The starting design is a 92-residue minibinder modelled against an Atg14 domain-containing protein from Bacillus.

Target sequence: MIDVHCDSCSNPFYIRLQEQSHVKGVIETFFVCPHCGKRTTAAVTNHEVRKKIDELKTLRLEIGRADSEKEIDILRLKVDKLKAEIDEKMTDLKQRYGKR

Starting design: MKLSKKEIEEIKKSLIIDENGNLTIPINGDETKTLTKKELENPESVLKAAELISIAAIAYAYNKFGNEDKGYKAVDYQADALIELGWKLRHQ

A model of the two together, with the target as the first chain:
Amino acid sequence: MIDVHCDSCSNPFYIRLQEQSHVKGVIETFFVCPHCGKRTTAAVTNHEVRKKIDELKTLRLEIGRADSEKEIDILRLKVDKLKAEIDEKMTDLKQRYGKR
Amino acid sequence: MKLSKKEIEEIKKSLIIDENGNLTIPINGDETKTLTKKELENPESVLKAAELISIAAIAYAYNKFGNEDKGYKAVDYQADALIELGWKLRHQ
Repeated sequence: MIDVHCDSCSNPFYIRLQEQSHVKGVIETFFVCPHCGKRTTAAVTNHEVRKKIDELKTLRLEIGRADSEKEIDILRLKVDKLKAEIDEKMTDLKQRYGKR
Repeated sequence: MKLSKKEIEEIKKSLIIDENGNLTIPINGDETKTLTKKELENPESVLKAAELISIAAIAYAYNKFGNEDKGYKAVDYQADALIELGWKLRHQ
């Protein structure tokens, strides 16, 4: 089982993800150290990012159903591009809405 | 931010098929999920399971790599790795 140690108080705990809705459809996913209350933001999404995440799921299903490794290689390029777009947008959202 | 090759190898070590053809993954606290070979070969089952393991991947990245931003990357990598593992099992 995976324990983590809080980077503020060093006590061990298990991560339990929680969600908070912000303005403009922004959703923050975070966890809280039960010993000291430190909040750590794991992800921040908005409608656009969530739509791209849904598109990523579709591409992954296509990879799982592919007939050849050549088809997987083509789909993987699309996956990599979409992941980069998601990462860029989530990084911006996390900076604006995330708390450390 | 990208996962290093060392971090990717650590994640790959957690994705080991047992002698019965099953994969057991941690999901939350003490809980685990076991995927049978049949489930691993079904992309929909794999993606549903990948959603459940995000907590374990985030905890692993936070504890092991010291960077919670890499938690999402670890989840993302695990989803891709599981889909490709299932594909390989169908085409061995």

The binder sits on the target mainly through its third and fourth helices. Helix 3 reaches from the target's helical residues R60, L61 and R65 to a patch of strands and loops around V4, D7, I15 and F31. Helix 4 runs along the target's helices, pairing charges with R60, R76, K83, D87 and K94. Every structure and every effect on binding described here is computed rather than measured. Each variant is made from the working design, the best so far, and compared with it.

Q: Binder P43, in helix 3, rests against target G64, while S54 in the same helix has no consistent target contact. Is the design a worse binder after P43N+S54I?

A: Yes, it is predicted to bind far worse, and the starting design is kept. The variant cannot be placed reliably on the target, so its contacts are unknown. Losing the rigid proline or crowding position 54 could be responsible.

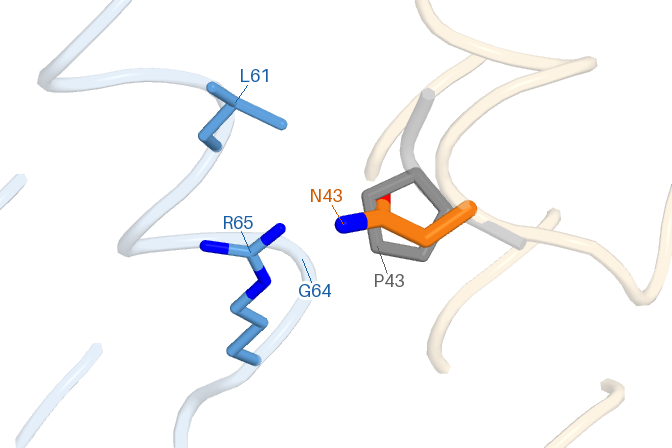
P43N near target L61, G64 and R65, with the old side chain gray, the new one orange and target residues blue. Dashes in these pictures mark polar contacts in a single prediction; only those that persist from model to model count as bonds in the text.

Q: Neither binder N22, in a loop, nor G71, in helix 4, makes steady contact with the target. Does the N22T+G71L variant bind more tightly?

A: Yes, it is predicted to bind more tightly and becomes the working design. L71 reaches target F31 and A42, while T22 stays off the interface. Binder Y62 also gains target C6, and the E68 backbone hydrogen-bonds to target K94. Leucine probably fills a hydrophobic space that glycine left empty, and it favors a helix, though it is not tested alone.

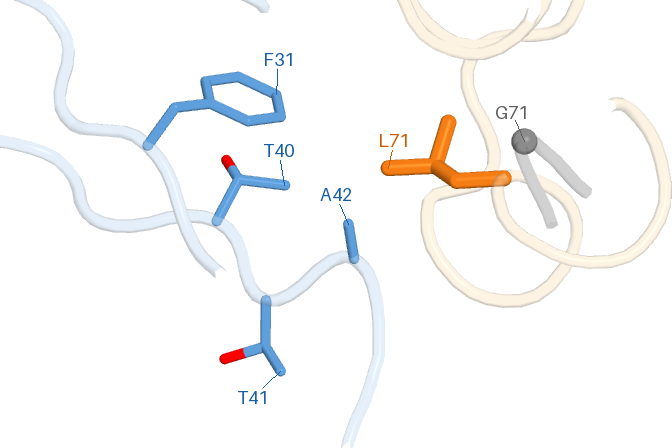
G71L beside target F31, T40, T41 and A42.

Q: Binder loop residue G29 grazes target M1, and I58 in helix 3 lies against target L17. Does G29A+I58K make the association less stable?

A: Yes, the modelled association is much less stable, and both substitutions are dropped. K58 only brushes target L17, A29 lightly touches target D3 and Y14, and binder L71 loses target F31. A charged lysine probably suits this hydrophobic patch poorly, although the loop may also need glycine's flexibility.

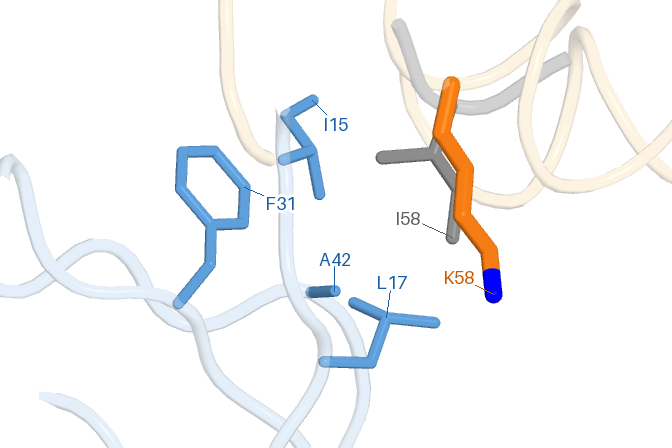
I58K with target I15, L17, F31 and A42.

Q: Binder P26, in strand 1, contacts target I2. Y62, in helix 3, nestles among target V4, C6, D7, F13 and F31, hydrogen-bonding to both the side chain and backbone of D7. Is P26R+Y62V positive, negative or null for affinity?

A: Strongly negative, by the prediction, so the working design stands. R26 touches target M1 and I2, but V62 retains only target V4. Binder L71 loses target F31, and binder E68 ends up near the like charge of target D7. Valine seems too short for the tyrosine's pocket and cannot replace its hydrogen bonds, though R26 may contribute.

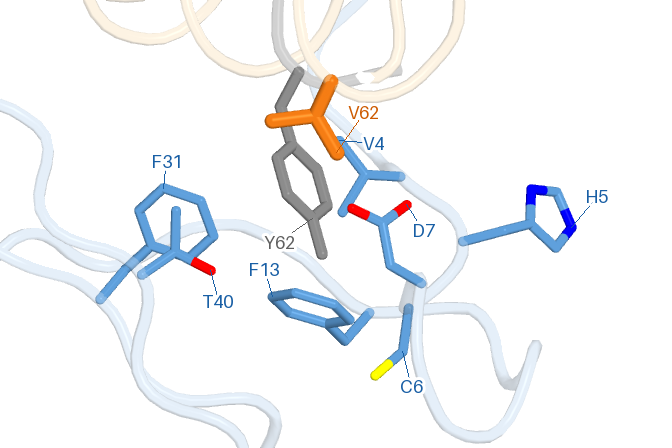
Y62V among target V4, H5, C6, D7, F13, F31 and T40.

Q: Binder Y62 again starts with its ring in that pocket and its hydrogen bonds to target D7. What is the effect of Y62N on affinity?

A: Predicted affinity decreases sharply, and tyrosine stays. No dependable bound arrangement emerges. As the only substitution here, it shows that the modelled complex depends on position 62. Asparagine can form hydrogen bonds, but presumably lacks the reach and nonpolar surface required.

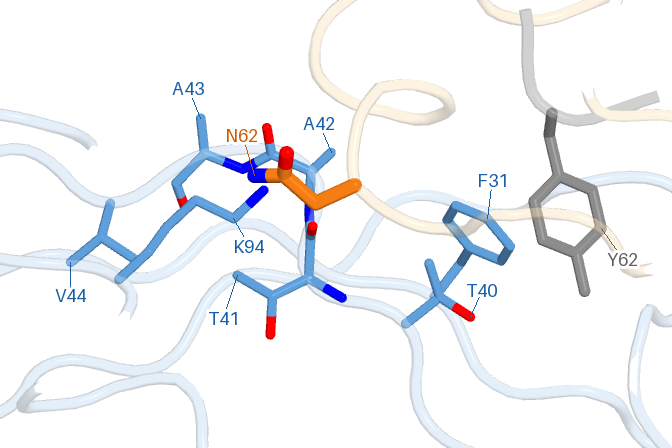
Y62N laid onto the earlier design's pose, with target F31, T40 to V44 and K94 drawn.

Q: In binder helix 3, E44 touches target L61 and forms a salt bridge with R65, while N63 touches target V4 and hydrogen-bonds to the H5 backbone. Is E44N+N63A predicted to bind more strongly?

A: No, it appears to bind more weakly and is set aside. N44 hydrogen-bonds to target R65 without the charge pairing, and A63 no longer engages the target. Either loss could explain the decline.

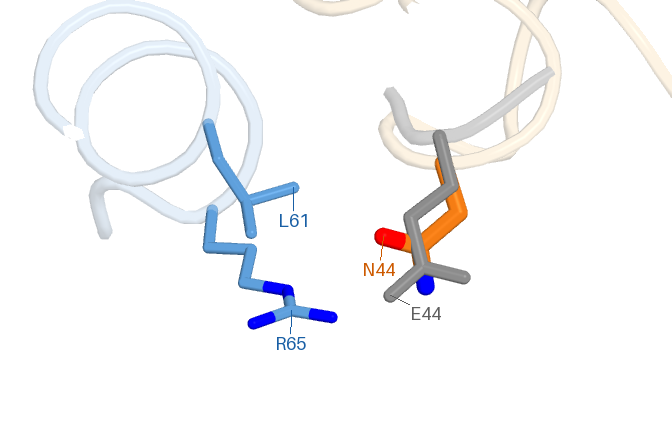
E44N next to target L61 and R65.

Q: Binder A59, in helix 3, touches target I2, a turn away from Y62 and its hydrogen bonds to target D7. Is the design a worse binder after A59L+Y62F?

A: Yes, it is expected to bind worse, so neither substitution is kept. F62 preserves the ring's packing, and both it and L59 touch target I15, but the bonds to D7 vanish. Binder I55 loses target I15, N63 loses its bond to target H5, and D69 loses its salt bridge to target K94. The decline is smaller than in the variants with valine or asparagine at 62, suggesting that the ring does much of the work. The missing hydroxyl or the bulkier L59 may explain the remainder.

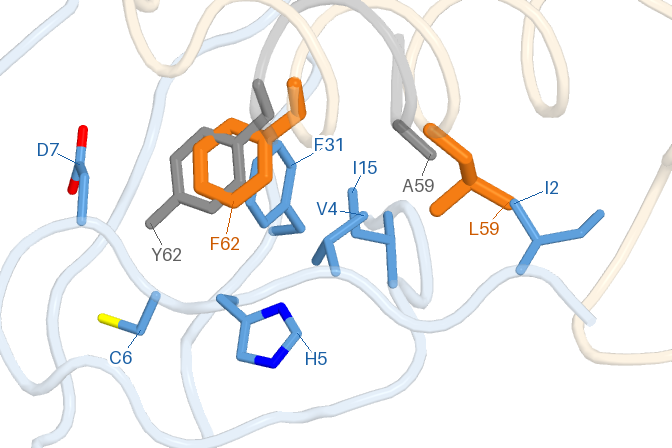
A59L+Y62F amid target I2, V4, H5, C6, D7, I15 and F31.

Q: Binder E44 pairs with target R65 and touches L61, and the small binder A59 sits against target I2. Does the E44Q+A59E variant bind more tightly?

A: No, computed binding is weaker, and the working design is unchanged. Q44 keeps target L61 but loses the salt bridge. E59 meets target I2, V4 and I15, while binder P26 loses I2. A carboxylate among hydrophobic side chains is probably costly, and neutralizing position 44 may be too.

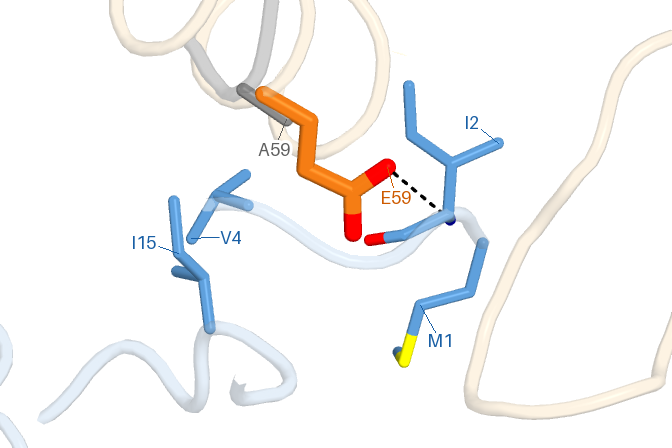
A59E with target M1, I2, V4 and I15.

Q: In binder helix 4, K73 forms a salt bridge with target D87, and A79 touches target R60. Does K73H+A79M make the association less stable?

A: No, it is predicted to become more stable, and both substitutions are carried forward. H73 hydrogen-bonds to target D87, and M79 lies against target R60. Binder P43 gains target L61, but binder L47, E51 and I55 lose their links to target R60, K57 and I15, respectively. Methionine may cover more of the arginine's aliphatic stem while histidine preserves a polar link, but their contributions cannot be separated.

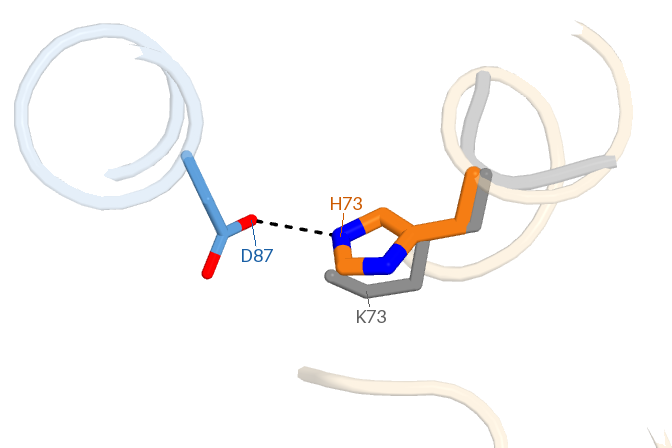
K73H beside target D87.

Q: Further along binder helix 4, I83 contacts target R60 and I63. W87 lies against target A66, S68, E69 and I72, hydrogen-bonding to the A66 backbone. Is I83Q+W87N positive, negative or null for affinity?

A: Strongly negative in the model, and the variant is discarded. Q83 hydrogen-bonds to target R60 but gives up I63, and N87 merely skims target I63 and G64. The new hydrogen bonds apparently cannot make up for the broad nonpolar surface of isoleucine and tryptophan.

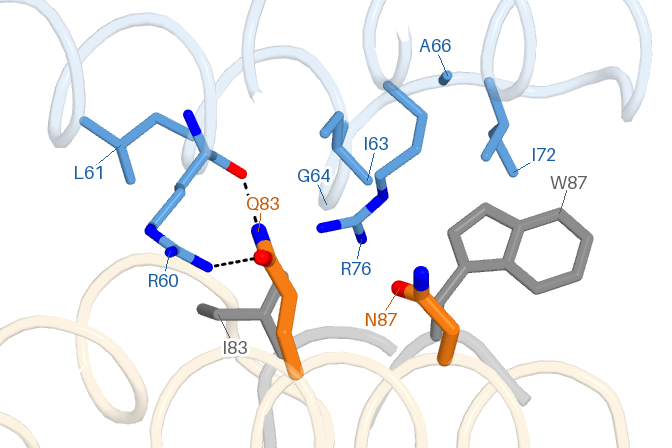
I83Q+W87N near target R60, L61, I63, G64, A66, I72 and R76.

Q: Binder loop residue G29 lightly touches target M1 and Y14, and D80 in helix 4 forms salt bridges with target R60 and K83. What is the effect of G29I+D80I on affinity?

A: Computed affinity falls steeply, so the working design remains. I29 has no lasting target contact, and I80 hardly reaches either former partner. Binder D76 gains a salt bridge to target K83 but loses its backbone hydrogen bond to R60. Removing an acid between positive residues is a likely cause. However, both variants that replace G29 fare badly, so the glycine may matter too.

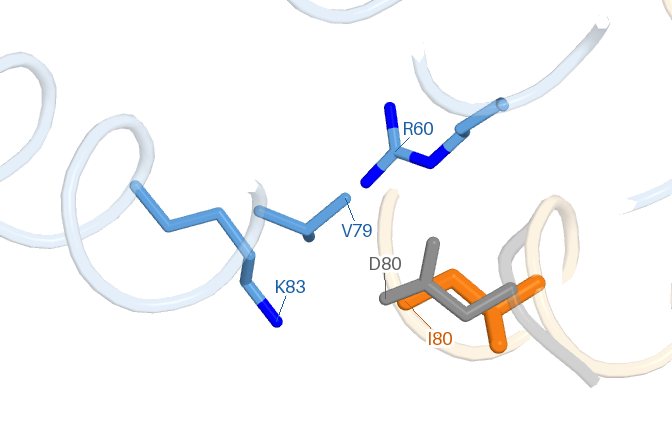
D80I with target R60, V79 and K83.

Q: Binder I8 sits in helix 1, away from the target. Is I8K predicted to bind more strongly?

A: Yes, it appears to bind more strongly and becomes the working design. K8 is also off the interface. Binder L47 regains target R60, D76 pairs with target K83, and R90 hydrogen-bonds to the target A66 backbone. Meanwhile, binder I83 loses target R60, E84 loses target R76, and W87 loses its packing against target A66. These mixed shifts do not clearly explain the gain.

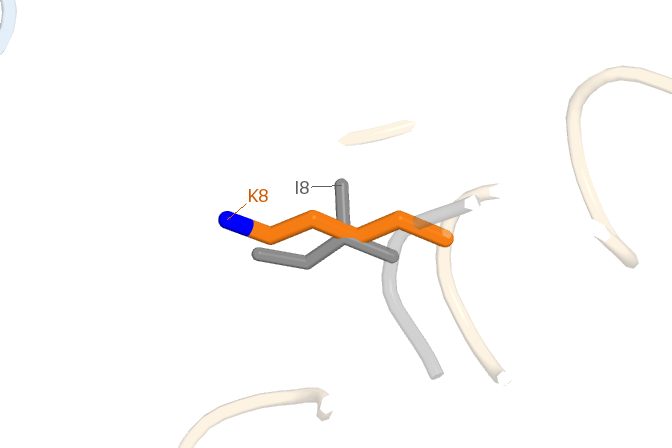
I8K, with no target residue near enough to draw.

Q: Binder P26, in strand 1, touches target I2, and L47, in helix 3, rests on target R60 and L61. Is the design a worse binder after P26N+L47K?

A: Yes, the prediction is for worse binding, and both are dropped. N26 contacts target M1 and I2, while K47 keeps target L61 and exchanges R60 for K57. A positive charge beside target K57 and R60 may be unfavorable, as may the loss of proline's rigidity.

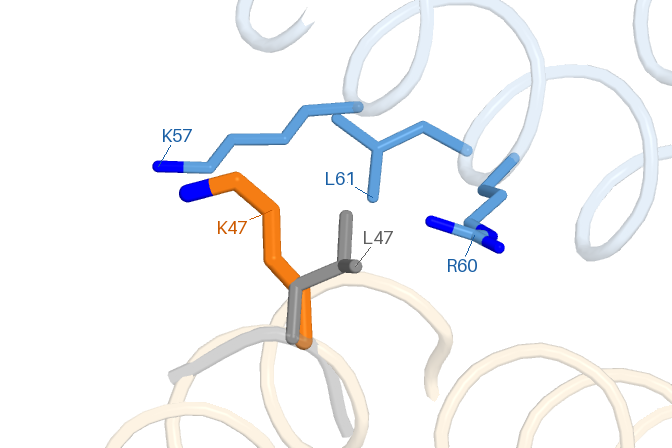
L47K next to target K57, R60 and L61.

Q: Binder K2, in the opening loop, just reaches target D87, and L47 again starts against target R60 and L61. Does the K2R+L47M variant bind more tightly?

A: No, predicted binding is essentially unchanged, so the working design is retained. R2 grazes target A84 and D87. M47 keeps leucine's partners and adds target K57, while binder A59 loses target I2 and W87 loses target G64. Position 47 seems to tolerate another uncharged, hydrophobic side chain.

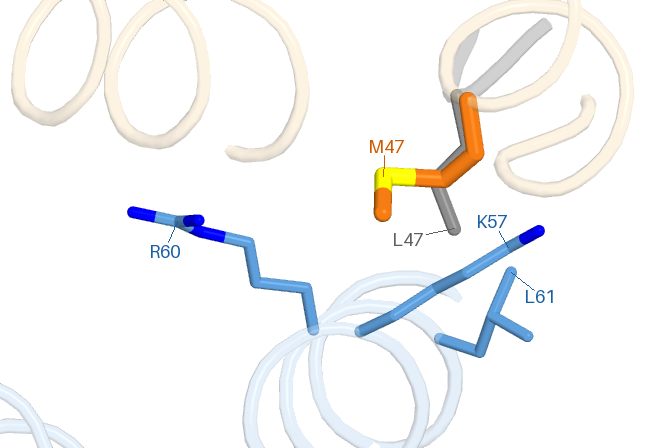
L47M with target K57, R60 and L61.

Q: Binder V46 and L52 both lie in helix 3 without steady contact with the target. Does V46I+L52K make the association less stable?

A: No, the modelled association becomes more stable, and both substitutions are kept. Neither new residue engages the target, and binder L47 loses target R60, so the contacts do not account for the improvement. An effect on the binder's own fold is possible.

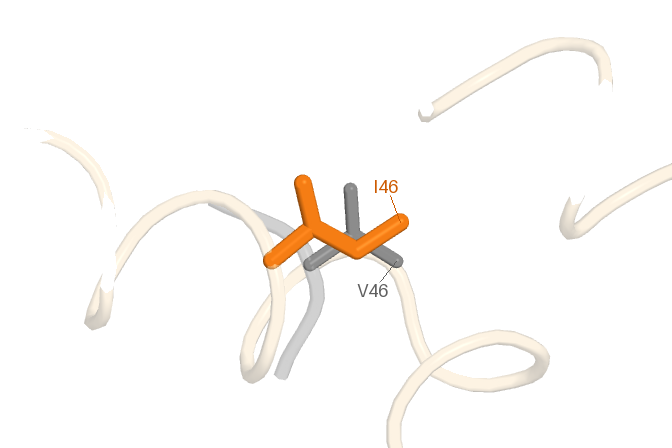
V46I, with no target residue close enough to show.

Q: Binder P26, in strand 1, now rests on target M1, while loop residue N42 makes no regular target contact. Is P26Q+N42S positive, negative or null for affinity?

A: The prediction is strongly negative, and neither is adopted. Q26 loses hold of the target, and S42 stays off it. Binder I58 loses target F31, although binder N28, L47 and E51 gain links to target D3, R60 and K57, respectively. Every variant replacing P26 does worse, hinting that proline shapes this strand, but each carries a second substitution.

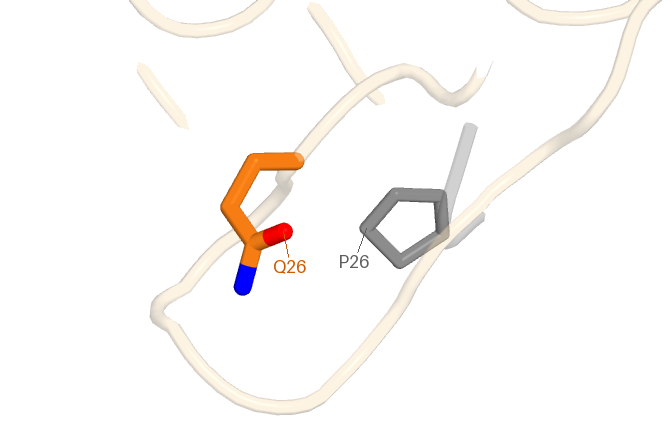
P26Q with the old binder laid onto the new pose, and no target residue near enough to draw.

The best design overall carries I8K+N22T+V46I+L52K+G71L+K73H+A79M. It is predicted to bind far better than the starting design, with a confidently modelled interface.

Final design: MKLSKKEKEEIKKSLIIDENGTLTIPINGDETKTLTKKELENPESILKAAEKISIAAIAYAYNKFGNEDKLYHAVDYQMDALIELGWKLRHQ

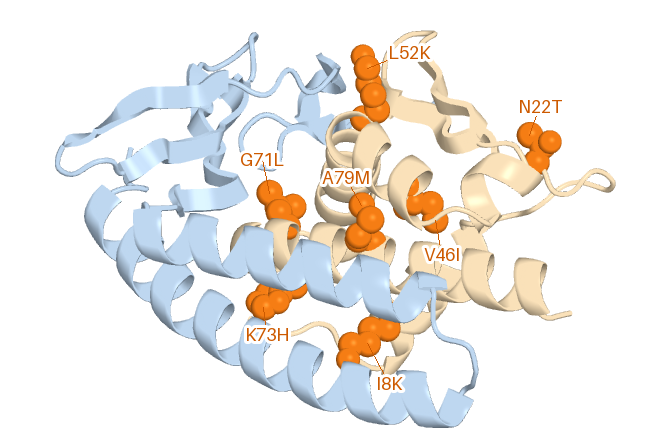
The whole final complex, with the target pale blue, the binder pale orange and side chains that differ from the start as orange spheres.

On the target's strand-and-loop patch, the predictions favor tyrosine at binder position 62, its ring among target V4, C6, F13 and F31 and its hydroxyl available to bond with D7. This is the best-supported requirement. Around it, they favor hydrophobic I58 and L71 against target L17, F31 and A42, a small residue at 59, and N63 for bonding to the target backbone.

Along the target's helices, they favor acids at binder 76 and 80 facing target R60 and K83, and at 44 facing target R65. Leucine or methionine suits binder 47, and binder M79, I83 and W87 supply nonpolar cover from target R60 to I72, with H73 bonding to target D87. Most of this evidence comes from paired substitutions, so individual roles remain inferences.

The predictions argue against shrinking binder Y62 or W87, putting charges at 47, 58 or 59, removing the acids at 44 and 80, and replacing P26, G29 or P43. They also favor some changes away from the interface, such as I8K, for reasons the contacts leave open.